User: The target is a bacterial cysteine methyltransferase: MDRAQFYKEVYSITKEIPYGNVFTYGKIAQLIGNPQYSRMVGQALSYAPKEEDLPCHRVVNSQGRLVPSWQKQKELLEKEGITFKRNGCVNMSKHLWDITGSLTSTIGISPTSATWQ

The starting nanobody, numbered sequentially, is: QVQLVESGGALVQPGGSLRLSCAASGFTFGVLFERWYRQAPGKEREWVAYIGISPGNTSYEDSVKGRFTISRDDARNTVYLQMNSLKPEDTAVYYCAKIYLGPDGSVFESWGQGTQVTVSS

Predicted starting complex, target first:
């Protein structure tokens, strides 16, 4: 996968993160096909000036830690109703995006995986 | 196992239009996003277009931007690639791919068999 395509995919996934939710560098990297690329996800987001609409502030690490040098990130998240633990990390149990809940129900249902109710 | 079937490939003259379809059959579990790729003779497969969970979340390879449009019909489980202003360099086998989640959160990718697009005089 070339670097330009990787950056475009990072930006496309980042756009999907709903208002009031967060996602992680590691999960974005996993969706692109390699969880070892989480540092490269952070790099891609740091170069996103041409896409000022991107909700980069909604991307945190796996523990919910914000970018230390980006003080405005916390303010942006608080405006969306994001809550924080005492240690300054996002309350991930409440705010981590459940991407499965954003998927459409019309794509098909596996009989072996479906709930009977 | 998800099976993807592309259709709509044909022989067309330069400047013509085609619409490719990618229909899913079998069982899917939480589709995340879909991509179109193409592979010209003697070349590596290249990414063409992407559509995310939201229908308006699209991206295109620079050489097709403005000419190709990816869209999705969730009711039909079908993704389309509308190709306009076709050029000889668009000649390729076009593949669709779907990214989806398994029940355990694993990420899977499924590919179709491809559909041939030929643009020549």
């Amino acid at each position: 996968m070339d670097r330009a395509q990787f950056y475009k995919e990072v930006y496309s996934i980042t756009k999907e993160i709903p208002y009031g939710n967060v996602f992680t560098y590691g999960k974005i990297a996993q969706l692109i096909g390699n969880p070892q690329y989480s540092r490269m996800v952070g790099q891609a987001l740091s170069y996103a000036p041409k896409e000022e609409d991107l909700p980069c502030h909604r991307v945190v690490n796996s523990q919910g830690r914000l970018v230390p040098s980006w003080q405005k990130q916390k303010e942006l998240l608080e405006k969306e109703g994001i809550t924080f633990k005492r240690n300054g990390c996002v309350n991930m149990s409440k705010h981590l995006w459940d991407i499965t809940g954003s998927l459409t129900s019309t794509i098909g249902i596996s009989p072996t995986s479906a709930t009977w109710q | 196992q998800v099976q993807l079937v592309e259709s709509g490939g044909a022989l067309v003259q330069p400047g013509g239009s085609l619409r490719l379809s990618c229909a899913a059959s079998g069982f899917t579990f939480g589709v995340l996003f879909e991509r179109w790729y193409r592979q010209a003779p003697g070349k590596e497969r290249e990414w063409v277009a992407y559509i995310g969970i939201s229908p308006g979340n699209t991206s295109y390879e620079d050489s097709v931007k403005g000419r190709f449009t990816i869209s999705r019909d969730d009711a039909r489980n079908t993704v389309y690639l509308q190709m306009n202003s076709l050029k000889p360099e668009d000649t390729a086998v076009y593949y669709c791919a779907k990214i989806y989640l398994g029940p355990d959160g694993s990420v899977f990718e499924s590919w179709g068999q491809g559909t041939q697009v030929t643009v020549s005089s």

Expert: Every structure, gain and loss described here is a computational estimate, not a measurement.

User: What does F29Y+R35Y+G52A do to the binder?

Expert: R35 forms a salt bridge with target E9, while F29 and G52 graze target S113 and E16, respectively. The variant is predicted to be severely damaging, with no reliable pose. Losing the charge pair may contribute.

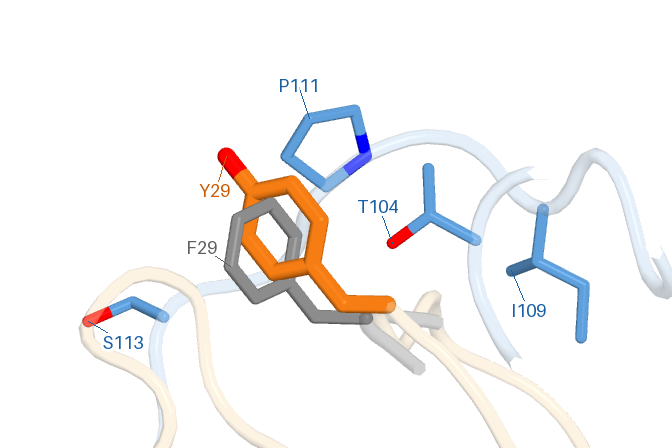
F29Y near target I109 and S113, with the old side chain gray, the new orange and the target blue. Dashes in these pictures mark polar contacts in a single prediction; the text goes by what most predictions agree on, which may be fewer bonds.

User: What about F27T+R35G+N57Y?

Expert: F27 brushes target I109, R35 pairs with target E9, and N57 hydrogen-bonds to target S12 and E16. This is computed to be highly unfavorable. No convincing placement emerges, perhaps because two polar anchors go together.

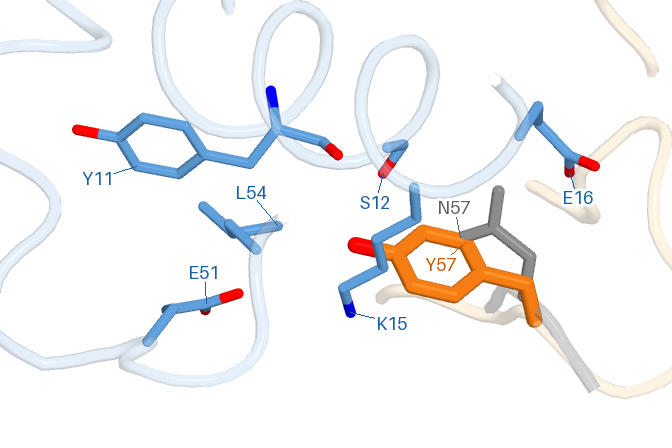
N57Y overlaid on the earlier pose, near target S12, K15 and E16.

User: And F29S+I99V?

Expert: Binder F29 and I99 lightly touch target S113 and L31. The pair is predicted to be strongly advantageous and becomes the working design. S29 has no lasting contact and V99 still grazes target L31, but binder R35, Y37 and N57 gain hydrogen bonds to the target's I32 backbone, Q5 and S12. The benefit may therefore be indirect.

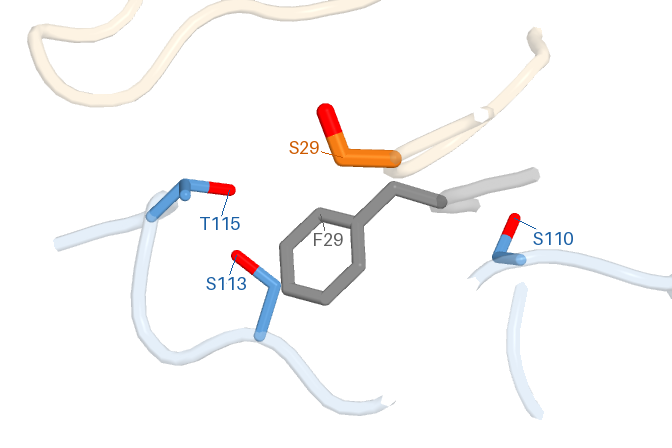
F29S near target S110, S113 and T115.

User: How does R35P+L101F fare?

Expert: R35 holds the target's E9 and I32 backbone; L101 skims target L31, I99, T100 and L103. The result is computed to be very unfavorable, without a dependable pose. Proline removes the charge and may distort the strand.

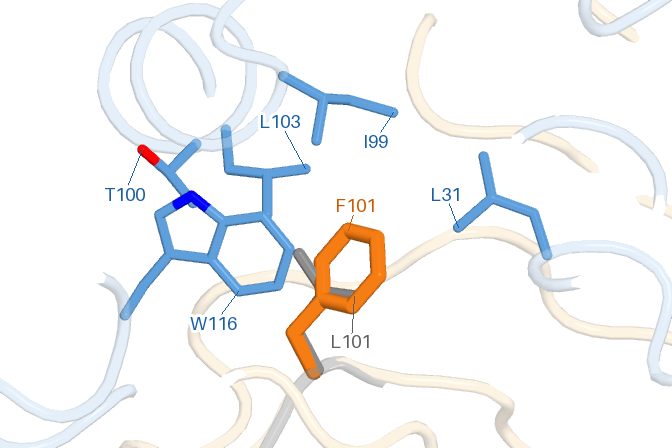
L101F overlaid on the earlier pose, near target L31, T100 and L103.

User: What happens with F33L+G56S+E109T?

Expert: F33 rests against target L31; G56 and E109 have no stable partner. These changes are predicted to be damaging. L33 reaches target I13 and L31 and the other two stay free, but binder Y37 and S54 lose hydrogen bonds to target Q5 and E16, which may explain the decline.

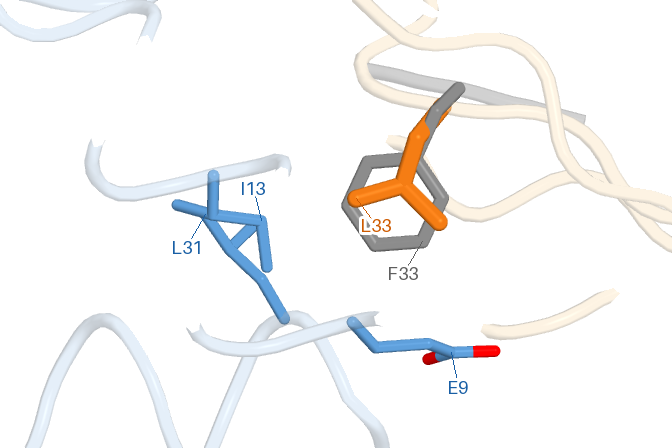
F33L near target E9, I13 and L31.

User: And S29L+F33Y+V107A?

Expert: S29 is free, F33 meets target L31, and V107 covers target Q30 and L31. The combination is computed to be strongly unfavorable. Y33 hydrogen-bonds to the target's E9 and L31 backbone, but L29 and A107 make only glancing contacts, and binder D62 loses its salt bridge to target K8. The losses plausibly outweigh the new bonds.

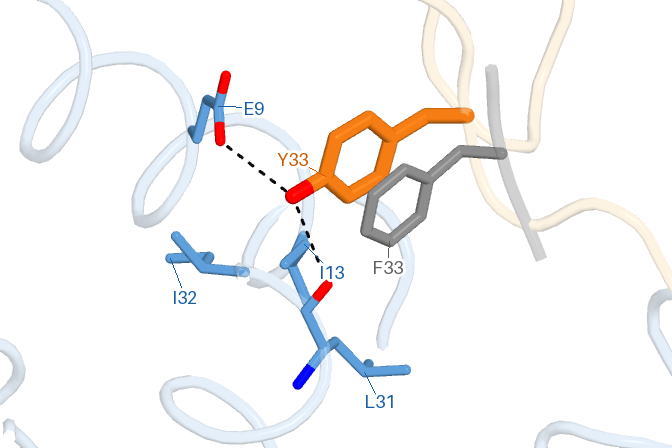
F33Y near target E9, L31 and I32.

User: What about L32V+L101I?

Expert: L32 lies against target L31, I99 and L103, a patch that L101 only skims. This pair is predicted to be advantageous and is carried forward. V32 keeps just target L31, while I101 settles against target L31 and T100. The two beta-branched side chains may share this largely nonpolar surface better.

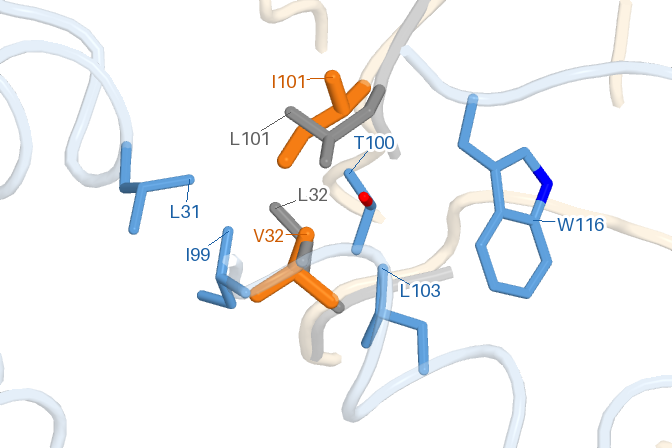
L32V+L101I near target L31, I99, T100 and L103.

User: How does V32I+V107L compare?

Expert: Both valines contact target L31, and V107 also meets target Q30. Enlarging them is computed to be unfavorable. L107 retains its partners, but the binder shifts, its I32 makes only light contact, and its I101 leaves target L31. Crowding around that leucine is a possible cause.

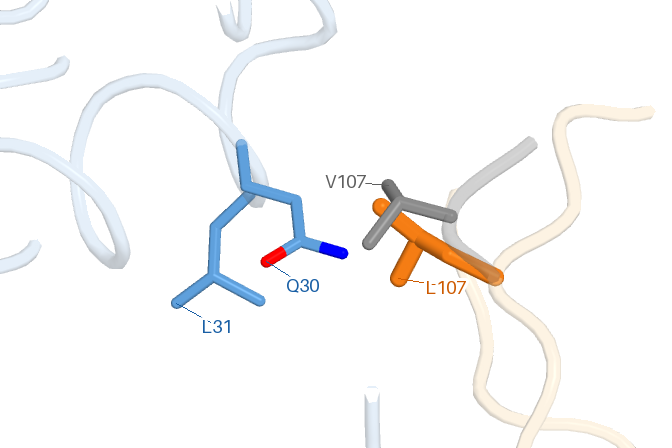
V107L near target Q30 and L31, with the old binder overlaid on the new pose.

User: And V32I+F33L+V99R?

Expert: V32 and F33 press against target L31, which V99 merely brushes. The variant is predicted to be damaging. In a shifted pose, binder I32 keeps target L31, L33 meets target E9, and R99 bonds to the target's E9 and its L31 and I32 backbone. Binder R35 and S59 lose hydrogen bonds, so the new arginine may be competing with R35.

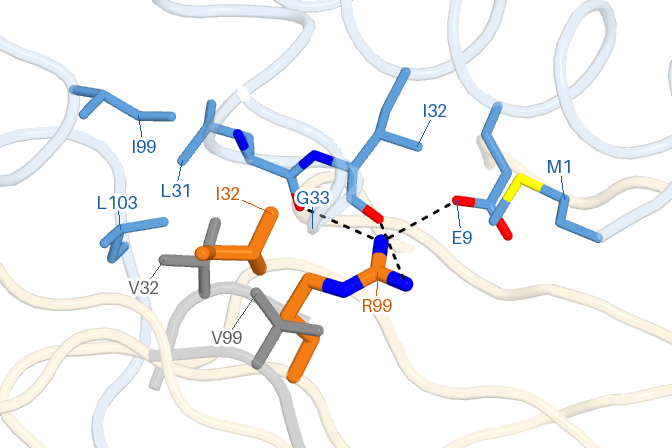
V32I+V99R near target E9, L31 and I32.

User: What does V32I+V99R+V107L do?

Expert: All three valines touch target L31, V99 only faintly, and V107 also touches target Q30. This combination is computed to be favorable and becomes the working design. As the pose adjusts, R99 hydrogen-bonds to the backbone of target Q30 and L31, and L107 covers both residues. Binder I32 adds target L103, and F33 moves onto target E9, S12 and I32. V99R alone separates this from V32I+V107L, so it makes the difference in this background, probably through those backbone bonds.

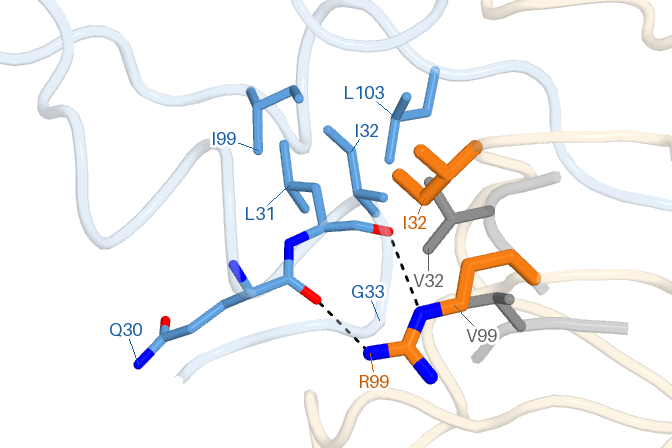
V32I+V99R near target Q30, L31 and L103.

User: What about G26A+R35K?

Expert: G26 grazes target G108, and R35 engages the target's E9 and I32 backbone. The pair is predicted to be very damaging. A26 has no steady partner, and K35 keeps the salt bridge but loses the backbone bond as the binder moves. Charge alone may be insufficient, since arginine's broader tip can serve both partners.

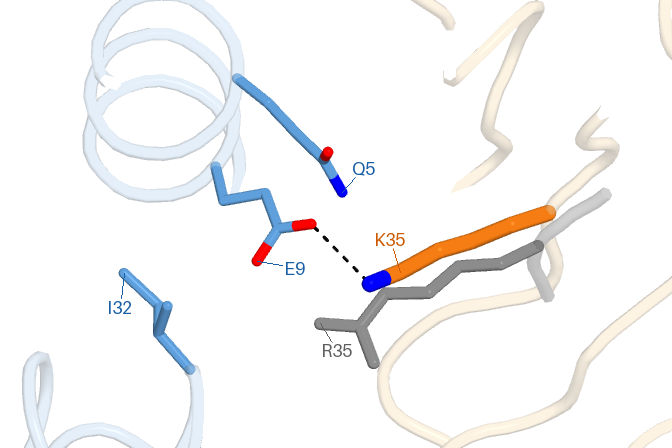
R35K near target Q5, E9 and I32.

User: And I32L+G102L?

Expert: Binder I32 spans target L31 and L103, while G102 makes no lasting contact. The outcome is computed to be highly unfavorable. The pose shifts, L32 retains only target L31, and L102 just reaches target T100. Lost packing against target L103 and I107, or lost glycine flexibility, could be responsible.

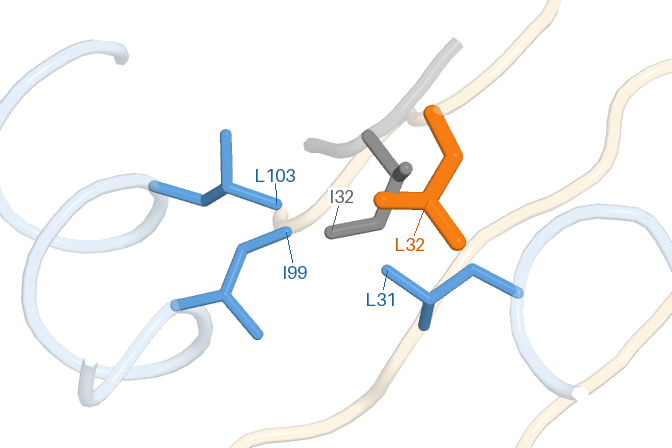
I32L near target L31, I99 and L103.

User: How does F27W+F33M fare?

Expert: F27 skims target T106 and I109; F33 nestles among target E9, S12, I13 and I32. Together the changes are predicted to be severely damaging. W27 leans on target I109 and M33 on target I13 and L31, but binder Y37 and Y50 lose contacts with target Q5 and K8. The phenyl ring at 33 may help orient the binder.

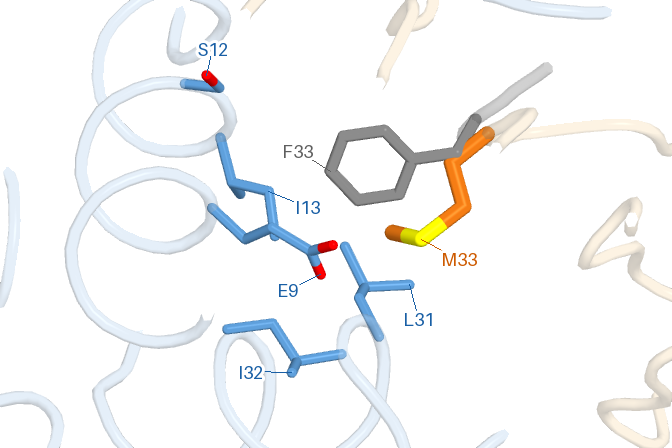
F33M near target E9, I13 and L31.

User: What happens with F33E+G52F?

Expert: F33 occupies that same site, and G52 brushes target S12. This variant is computed to be unfavorable. E33 puts a negative charge beside target E9, and binder R35 loses its backbone bond. F52 covers target S12, I13 and E16, perhaps partly offsetting the repulsion.

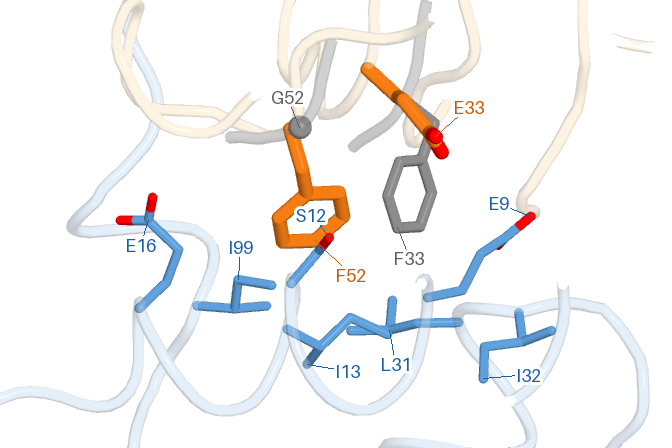
F33E+G52F near target E9, S12, I13 and E16.

User: And S29M+R35Q+S54T?

Expert: S29 grazes target L103 and S105, R35 holds target E9 and I32, and S54 hydrogen-bonds to target E16. The set is predicted to be strongly damaging. M29 remains peripheral and T54 preserves the bonds, but Q35 turns to target Q5. The missing salt bridge is the likeliest cause.

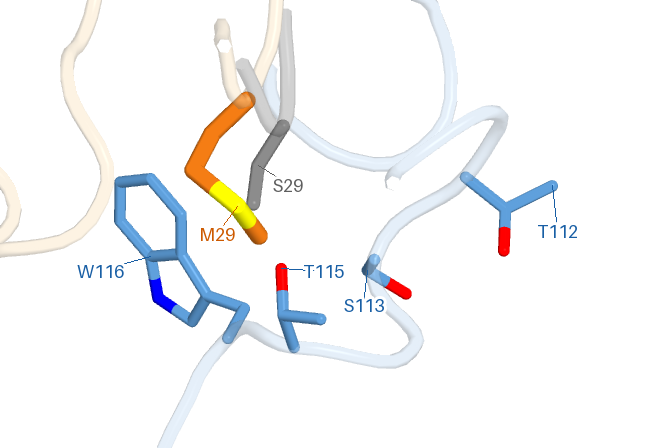
S29M near target S113, T115 and W116.

User: What about I32L+F33L+I101L?

Expert: Binder I32 contacts target L31 and L103, I101 meets target L103, and F33 fills its site by target I13. The variant is computed to be very unfavorable. L32 stays packed, but L33 and L101 only skim the surface, and binder R99 loses its bond to target Q30 as the pose moves. Shape seems to matter beyond hydrophobicity.

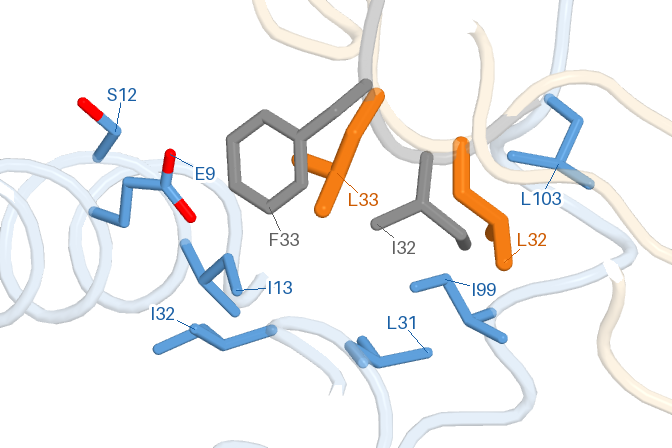
I32L+F33L near target I13, L31, I32 and L103.

User: Which design is best overall, and what does this target want?

Expert: The best carries F29S+L32I+I99R+L101I+V107L relative to the start and is predicted to be strongly advantageous, with a confidently modelled interface: QVQLVESGGALVQPGGSLRLSCAASGFTSGVIFERWYRQAPGKEREWVAYIGISPGNTSYEDSVKGRFTISRDDARNTVYLQMNSLKPEDTAVYYCAKRYIGPDGSLFESWGQGTQVTVSS

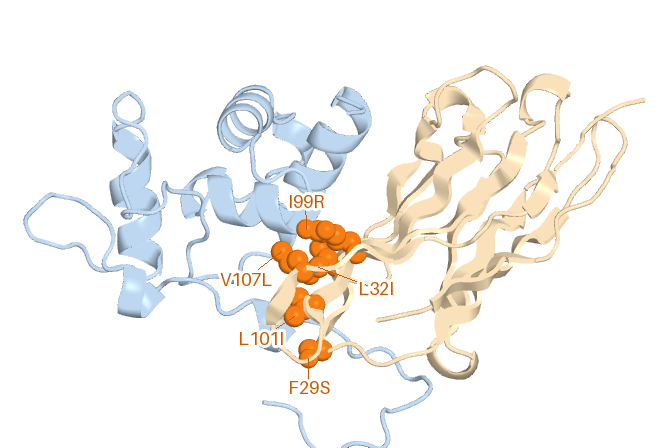
The final complex, with the target pale blue, the binder pale orange and changed side chains as orange spheres.

The predictions favor arginine at binder position 35, reaching the target's E9 and I32 backbone, beside phenylalanine at 33. Arginine at 99 suits the backbone of target Q30 and L31 when binder I32, I101 and L107 supply aliphatic packing around target L31 and L103. Binder S54 and N57 offer hydrogen bonds around target S12 and E16, while aromatic Y37, W47 and Y50, never varied, line the target's helix from Q5 to S12. A small residue appears sufficient at binder position 29.

The predictions argue against replacing binder R35, even with lysine, replacing F33, or placing an acid beside target E9. Because the changes come in groups, most of these preferences are inferences, and a new contact is best judged alongside those it displaces.